The target is a rhodanese-related sulfurtransferase from Flammeovirgaceae: MLDFIKNLFGGGTTGFTELTSDEFEAALKDGQKKMILDVRSAFEFKDQKIHQALNVDIQHPDFDTKLAHFDHEKPVYVYCQSGSRGRKACRKLVQLGYKNIYNLKGGISQYDGKTV

The starting design is a 75-residue minibinder: NEEEEEKEREYLRKTRKAQGQDVYLRFQAKKRGKKLSEITLEELEELEKEFSKIFEENPDSWGPEEWAEYFKKNQ

Backbone model:
Amino acid sequence: MLDFIKNLFGGGTTGFTELTSDEFEAALKDGQKKMILDVRSAFEFKDQKIHQALNVDIQHPDFDTKLAHFDHEKPVYVYCQSGSRGRKACRKLVQLGYKNIYNLKGGISQYDGKTV
Amino acid sequence: NEEEEEKEREYLRKTRKAQGQDVYLRFQAKKRGKKLSEITLEELEELEKEFSKIFEENPDSWGPEEWAEYFKKNQ
């Protein structure tokens, strides 16, 4: 009974937070330990990336396996090109048991912070 | 082997679909007078479903340039 009600009132259905460019940039500068996860292809990553991001392509069949090995208590800040792949990745991270998941709205295309 | 080749083809197809979807979202945001970051989750899900149908009706070999040209002509 209670588990059904908790799920109905939004327990685990999203499980991640959408951030604006400003919010994402501020979080990257807050001095806290975090994982920055670029879920685009390796080609896109080589062309332009947020400094210190780890690249794990959401479209690759190994995505779940690779992400199962990291500390799931550590905050993860996800981005892709436009925001769409990032949401898919975030849903998978929720299923893998990650606790603090953030997605960049509009992707790196709408990110005003520093890229390399 | 054939299993690895099929996984590679599926991976490439998914990658091309995601790239085409990025282009579609950009054009749709512009059409609505919005930045891409201002597209709501509900709008995004609808647009993703729309593009999935468009993708199936067109060559799966198209990259971002072909998609951009397509959407310019069909706006």

The site is largely polar. From the binder's first helix, Tyr11 and Lys14 meet the target loop bearing Asp57, Gln59 and His60, while Ala18, Gln21 and Asp22 face the target's stretch from Gln81 to Arg85. The binder's loop residues Leu36 and Ser37 rest near the target's Lys105 and Gln110, and its second helix brings Leu41, Leu44 and Glu48 to the target's Ser84 and Arg87.

All structures and binding outcomes here come from computational prediction, not laboratory measurement. Each round makes substitutions in the template, meaning the best binder so far.

What does Glu48→His do? It is predicted to impair binding severely. The binder's glutamate hydrogen-bonds to the target's Ser84, and with histidine there is no reliable bound arrangement. A shorter, mostly neutral side chain may be unable to stand in for the carboxylate.

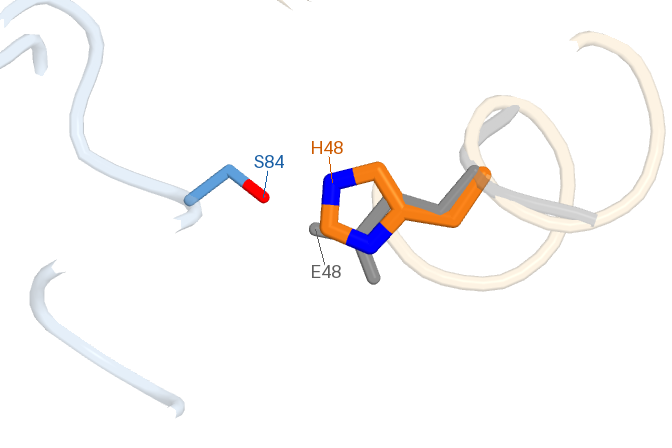
Glu48→His, overlaid on the template's pose beside target Ser84, with the old side chain gray, the new one orange and the target blue. Throughout, dashed lines are the polar contacts of just the one model drawn; the text goes by what most predictions agree on, which may be fewer bonds.

How does Glu48→Phe fare? It is computed to be highly unfavorable. The binder cannot be placed with confidence, and since a phenyl ring cannot replace the hydrogen bond to target Ser84, this spot seems to need a polar partner.

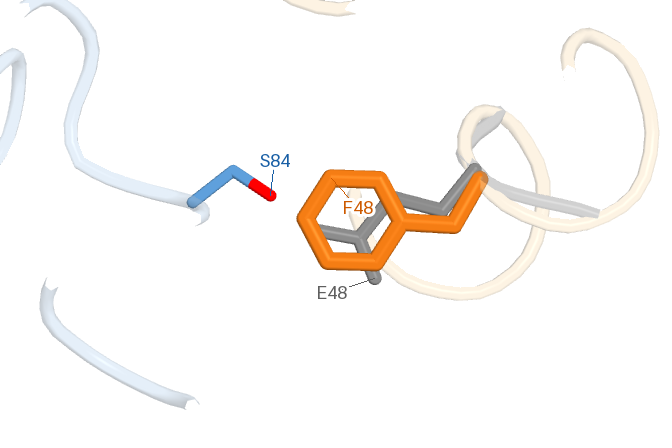
Glu48→Phe, overlaid on the template's pose, with target Ser84.

What about Glu45→Asp, also on the second helix? This is predicted to improve binding and joins the template. The glutamate has no stable partner, whereas aspartate forms salt bridges with the target's Arg87 and Arg91. The charge is unchanged, so the gain probably comes from where the shorter side chain holds it.

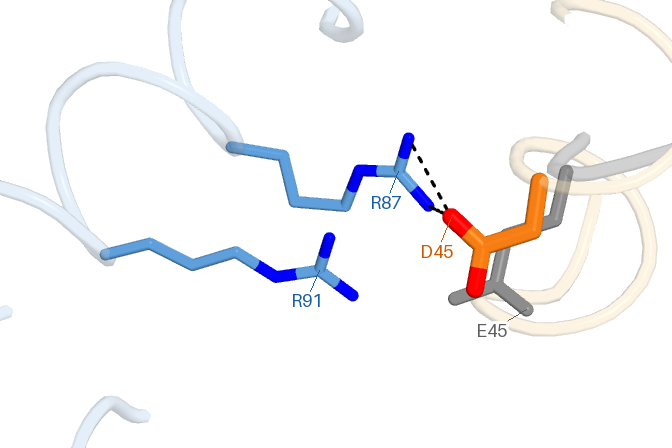
Glu45→Asp with target Arg87 and Arg91.

What follows from Asp45→Trp? It is predicted to impair binding greatly. No dependable complex emerges, plausibly because a bulky neutral ring cannot pair with the two target arginines as the acid does.

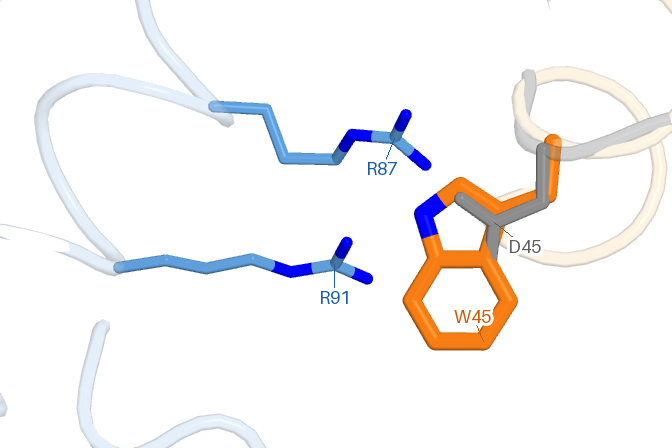
Asp45→Trp, overlaid on the template's pose, with target Arg87 and Arg91.

How do Leu12→Gln in the first helix and Thr40→Ser in the loop perform together? The pair is computed to be favorable, and both are kept. Neither position holds a steady contact with the target before or after. Elsewhere, binder Gln19 gains a hydrogen bond to target Glu44, while binder Leu44 eases away from target Arg87. The benefit may be indirect, and neither substitution can claim it alone.

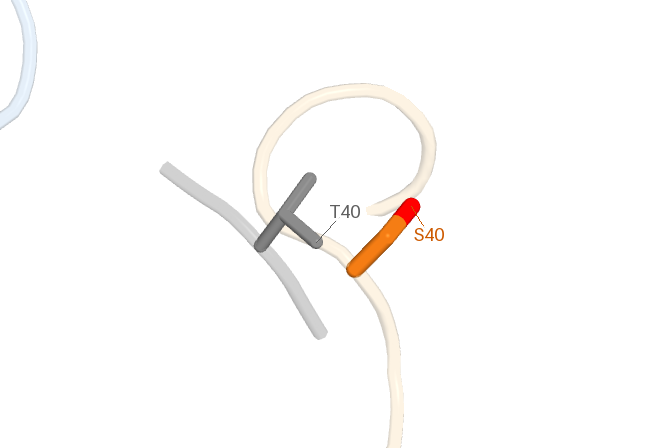
Thr40→Ser, with no target residue near enough to draw.

What happens with Gln21→Arg and Leu36→Met? Together they are predicted to impair binding sharply. In the template, Gln21 hydrogen-bonds to target Ser84, and Leu36 nestles against target Ser82, Gly106 and Gln110, with a backbone hydrogen bond to the last. The variant has no trustworthy placement. Positive charge near the target's arginines or a poorer loop fit could be responsible.

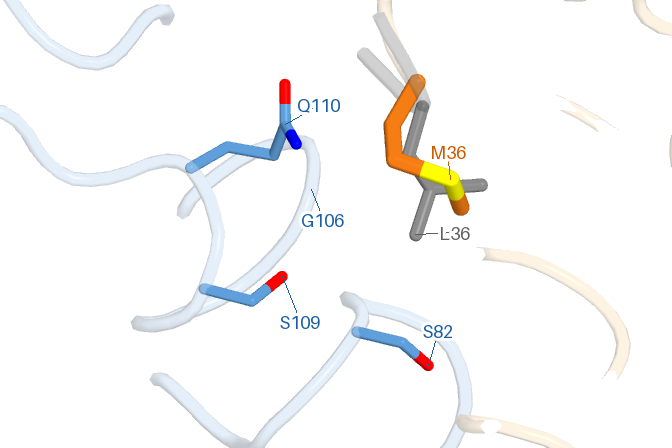
Leu36→Met, overlaid on the template's pose, with target Ser82, Gly106, Ser109 and Gln110.

And Glu4→Leu with Gln12→Leu, which restores the original residue at position 12? The combination is computed to be very unfavorable. Both sit on the first helix and neither engages the target steadily in either form, so the contacts do not explain the result.

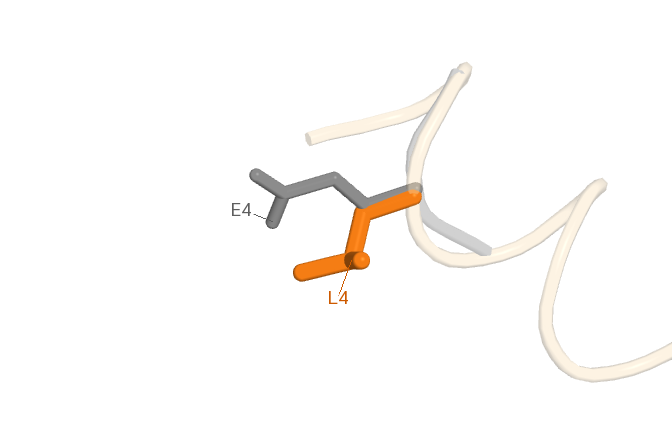
Glu4→Leu, with no target residue within drawing range.

How does Glu48→His behave in the current template? It is again predicted to impair binding severely. By now the glutamate makes a salt bridge with target Arg87 as well as its bond to target Ser84. Histidine gives no convincing complex, which suggests that the negative charge matters.

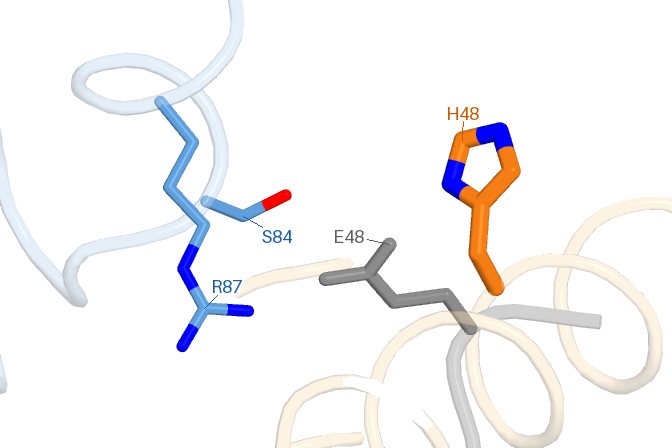
Glu48→His with target Ser84 and Arg87.

What comes of Ala18→Arg with Ser37→Phe? This pair is computed to be strongly unfavorable. The alanine lies against target Arg85 and the serine against target Lys105, and enlarging both leaves the binder's position uncertain. Crowding at either site, or repulsion between arginines, is a reasonable guess.

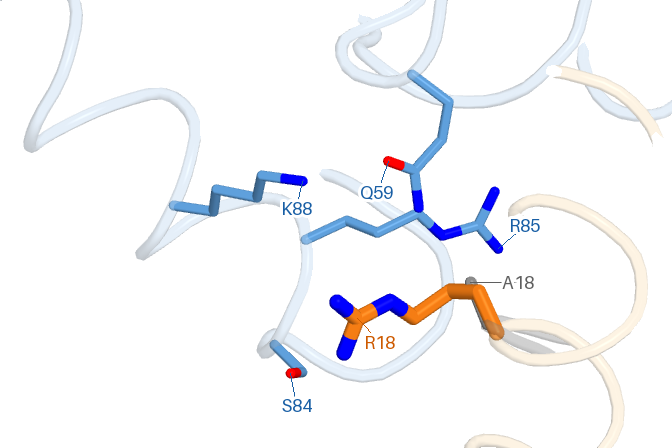
Ala18→Arg, overlaid on the template's pose, with target Gln59, Ser84, Arg85 and Lys88.

What do two tyrosines, Lys14→Tyr and Leu41→Tyr, bring? They are predicted to impair binding by a wide margin. In the template, Lys14 only grazes target Gln59, while Leu41 leans on target Arg87. No credible docking remains, so the rings may fit poorly, though their effects cannot be separated.

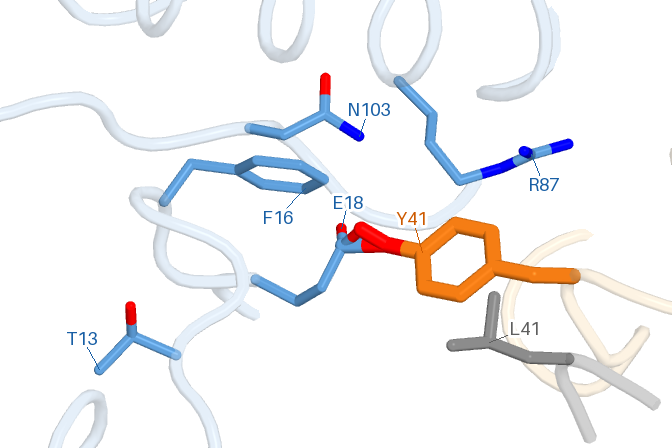
Leu41→Tyr with target Thr13, Phe16, Glu18, Arg87 and Asn103.

What is the effect of Gln19→Glu? It is computed to be highly unfavorable. The glutamine rests on target Glu44 and hydrogen-bonds to it. Glutamate has nearly the same shape, but lacks the amide donor and puts two negative charges side by side, the likely cause of the loss. Binder Leu36 also leaves target Gly106, while binder Leu41 picks up target Glu18.

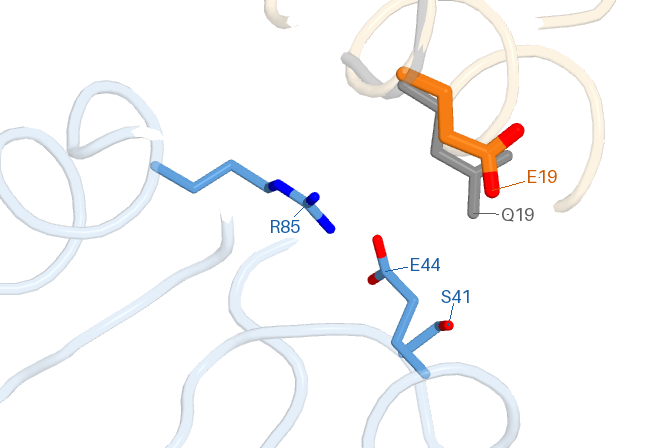
Gln19→Glu with target Ser41, Glu44 and Arg85.

How does the binder's second helix respond to Leu44→Pro? The substitution is predicted to impair binding greatly. Either residue only brushes target Arg87, but binder Gln21 and Glu48 both lose their hydrogen bonds to target Ser84, and binder Gln19 stops resting on target Glu44. A new salt bridge from Glu48 to target Lys88 does not make up for it. Proline probably distorts the helix and displaces its neighbors.

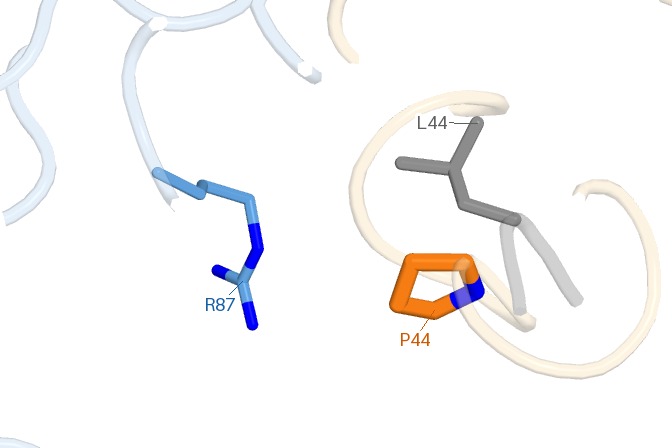
Leu44→Pro with target Arg87.

Where does Tyr11→Gln lead? It is computed to be very unfavorable. Tyrosine hydrogen-bonds to target Asp57 and lies across target Asp57, Gln59 and His60, while glutamine keeps none of this. The binder shifts: its Thr15 reaches target Ser41 and Glu44, but its Gln21 loses the bond to target Ser84 and its Asp22 no longer presses on target Gln81 and Ser82. The ring appears to anchor the helix.

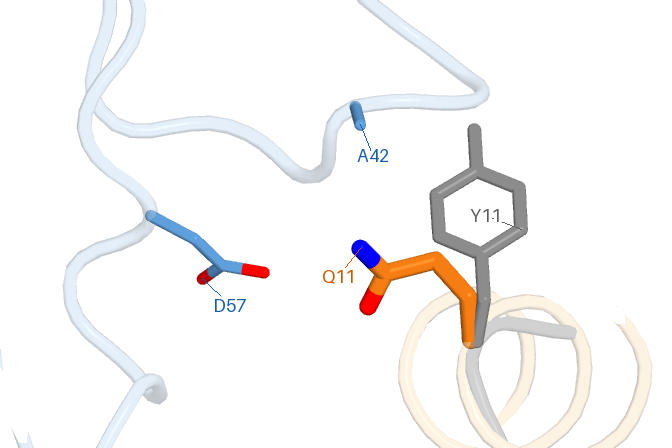
Tyr11→Gln, with the old binder overlaid on the new pose, near target Ala42 and Asp57.

What about Ala18→Val? It is predicted to impair binding sharply. Alanine's methyl group sits against target Arg85, and valine yields no reliable complex. There may be too little room for a branched side chain, and valine is also less suited to a helix.

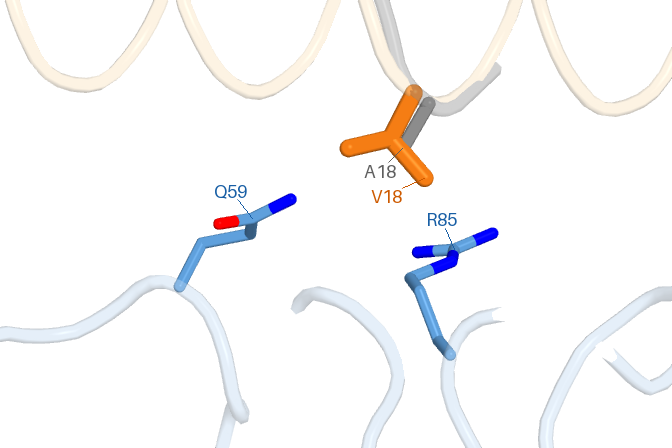
Ala18→Val with target Gln59 and Arg85.

How does Asp22→Tyr turn out? It is computed to be strongly unfavorable. Although close to the like-charged target Glu44, the aspartate fits against target Gln81 and Ser82, hydrogen-bonds to that serine and forms a salt bridge with target Arg85. Tyrosine leaves the binding mode unresolved, suggesting that this compact network outweighs any repulsion.

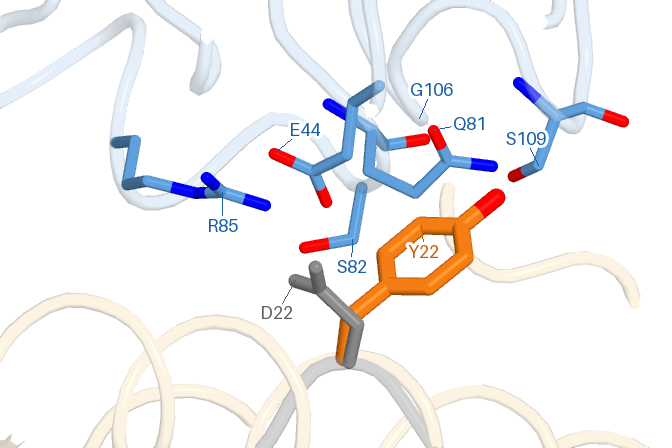
Asp22→Tyr, overlaid on the template's pose, with target residues including Glu44, Gln81, Ser82 and Arg85.

What results from Gln21→Asn with Glu48→Leu? They are predicted to impair binding severely. Both original residues hydrogen-bond to target Ser84. One is now shorter and the other nonpolar, and the binder finds no clear position. Leaving that serine without partners is a plausible cause, though either change might suffice.

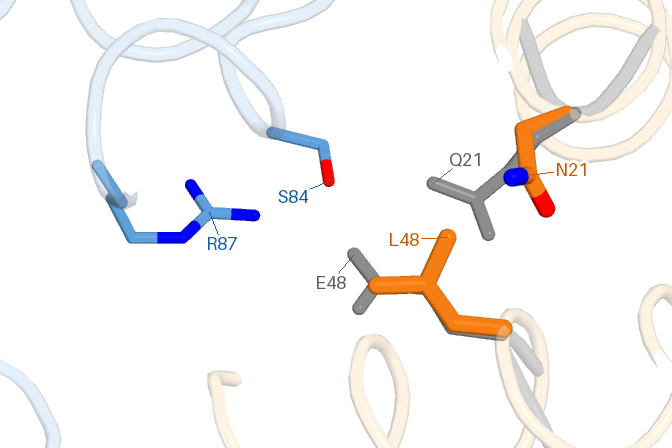
Glu48→Leu and Gln21→Asn, overlaid on the template's pose, with target Ser84 and Arg87.

And Asp22→Thr alongside Leu41→Phe? This is computed to be highly unfavorable. Threonine removes the charge that pairs with target Arg85, and phenylalanine adds bulk where leucine meets target Arg87. With two changes and no dependable structure, the blame cannot be divided.

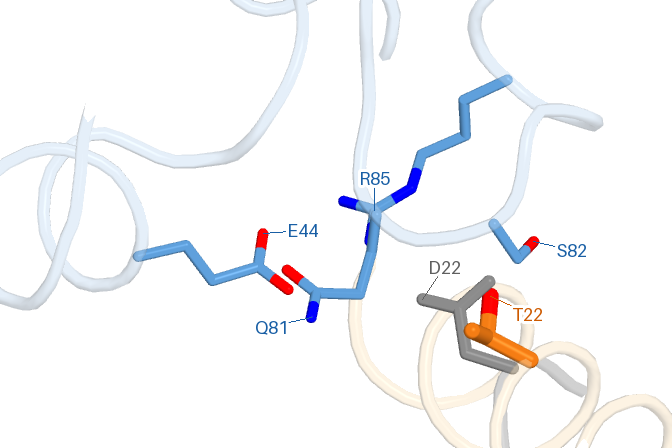
Asp22→Thr, overlaid on the template's pose, with target Glu44, Gln81, Ser82 and Arg85.

What does Lys14→Arg do? It is predicted to improve binding and enters the template. Where lysine hardly reaches target Gln59, arginine lies against it and hydrogen-bonds to its backbone. The longer reach and broader donor group probably account for the gain.

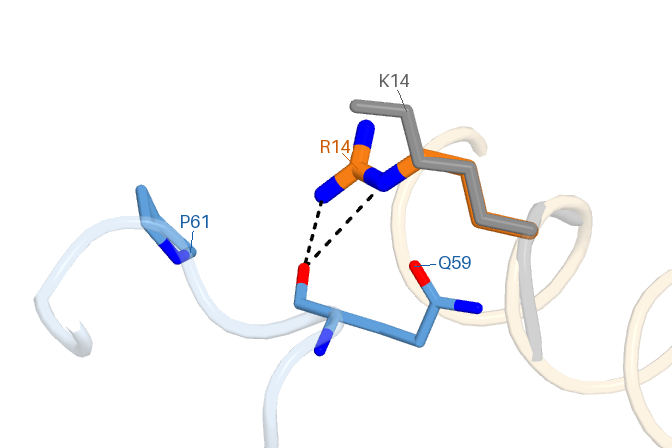
Lys14→Arg with target Gln59 and Pro61.

How does Glu4→Leu fare by itself? It is computed to be unfavorable and is not kept. Neither residue has a stable target partner, so the contacts offer no reason. The loss is milder than when Gln12→Leu accompanies it, hinting that binder Gln12 contributes, although the templates differ.

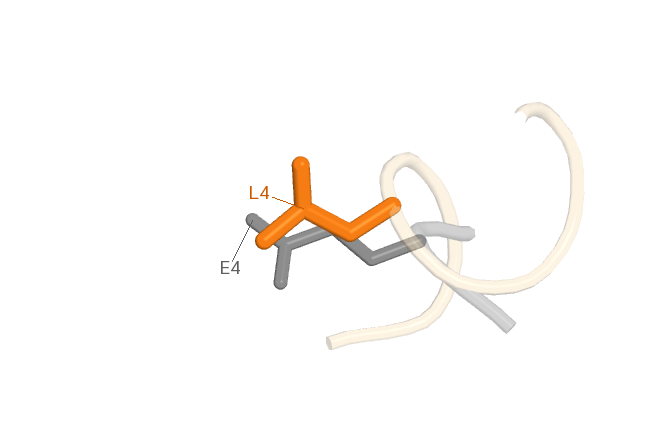
Glu4→Leu, with no target residue close enough to show.

The best design carries Leu12→Gln, Lys14→Arg, Thr40→Ser and Glu45→Asp. It has a confidently modelled interface and is predicted to bind far better than the start: NEEEEEKEREYQRRTRKAQGQDVYLRFQAKKRGKKLSEISLEELDELEKEFSKIFEENPDSWGPEEWAEYFKKNQ

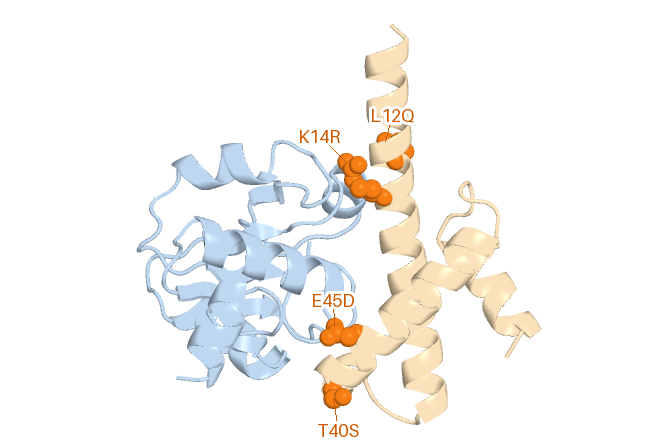
The final complex, with the target pale blue, the binder pale orange and side chains that differ from the start as orange spheres.

Against this target, the predictions favor well-placed polar groups and a close fit. On the binder's first helix, that means tyrosine at 11 for the target's Asp57 loop, arginine at 14 for the backbone of target Gln59, and a small alanine at 18 against target Arg85. It also means a neutral amide at 19 for target Glu44 and a compact acid at 22 for target Ser82 and Arg85.

They also favor keeping binder Gln21 and Glu48 bonded to target Ser84, with acids facing the target's Arg87 region. Aspartate is preferred at binder position 45, although its salt bridges are not among the final design's steady contacts. The binder's Leu36, Ser37 and Leu41 complete the interface, but like Gln21 they are changed only in pairs, so their individual needs are less certain.

The predictions disfavor bulk at the snug positions, removal of the acids facing the target's arginines, a new negative charge at binder position 19 and proline within the second helix. Even away from the interface, they lean toward polar residues over leucine at binder positions 4 and 12.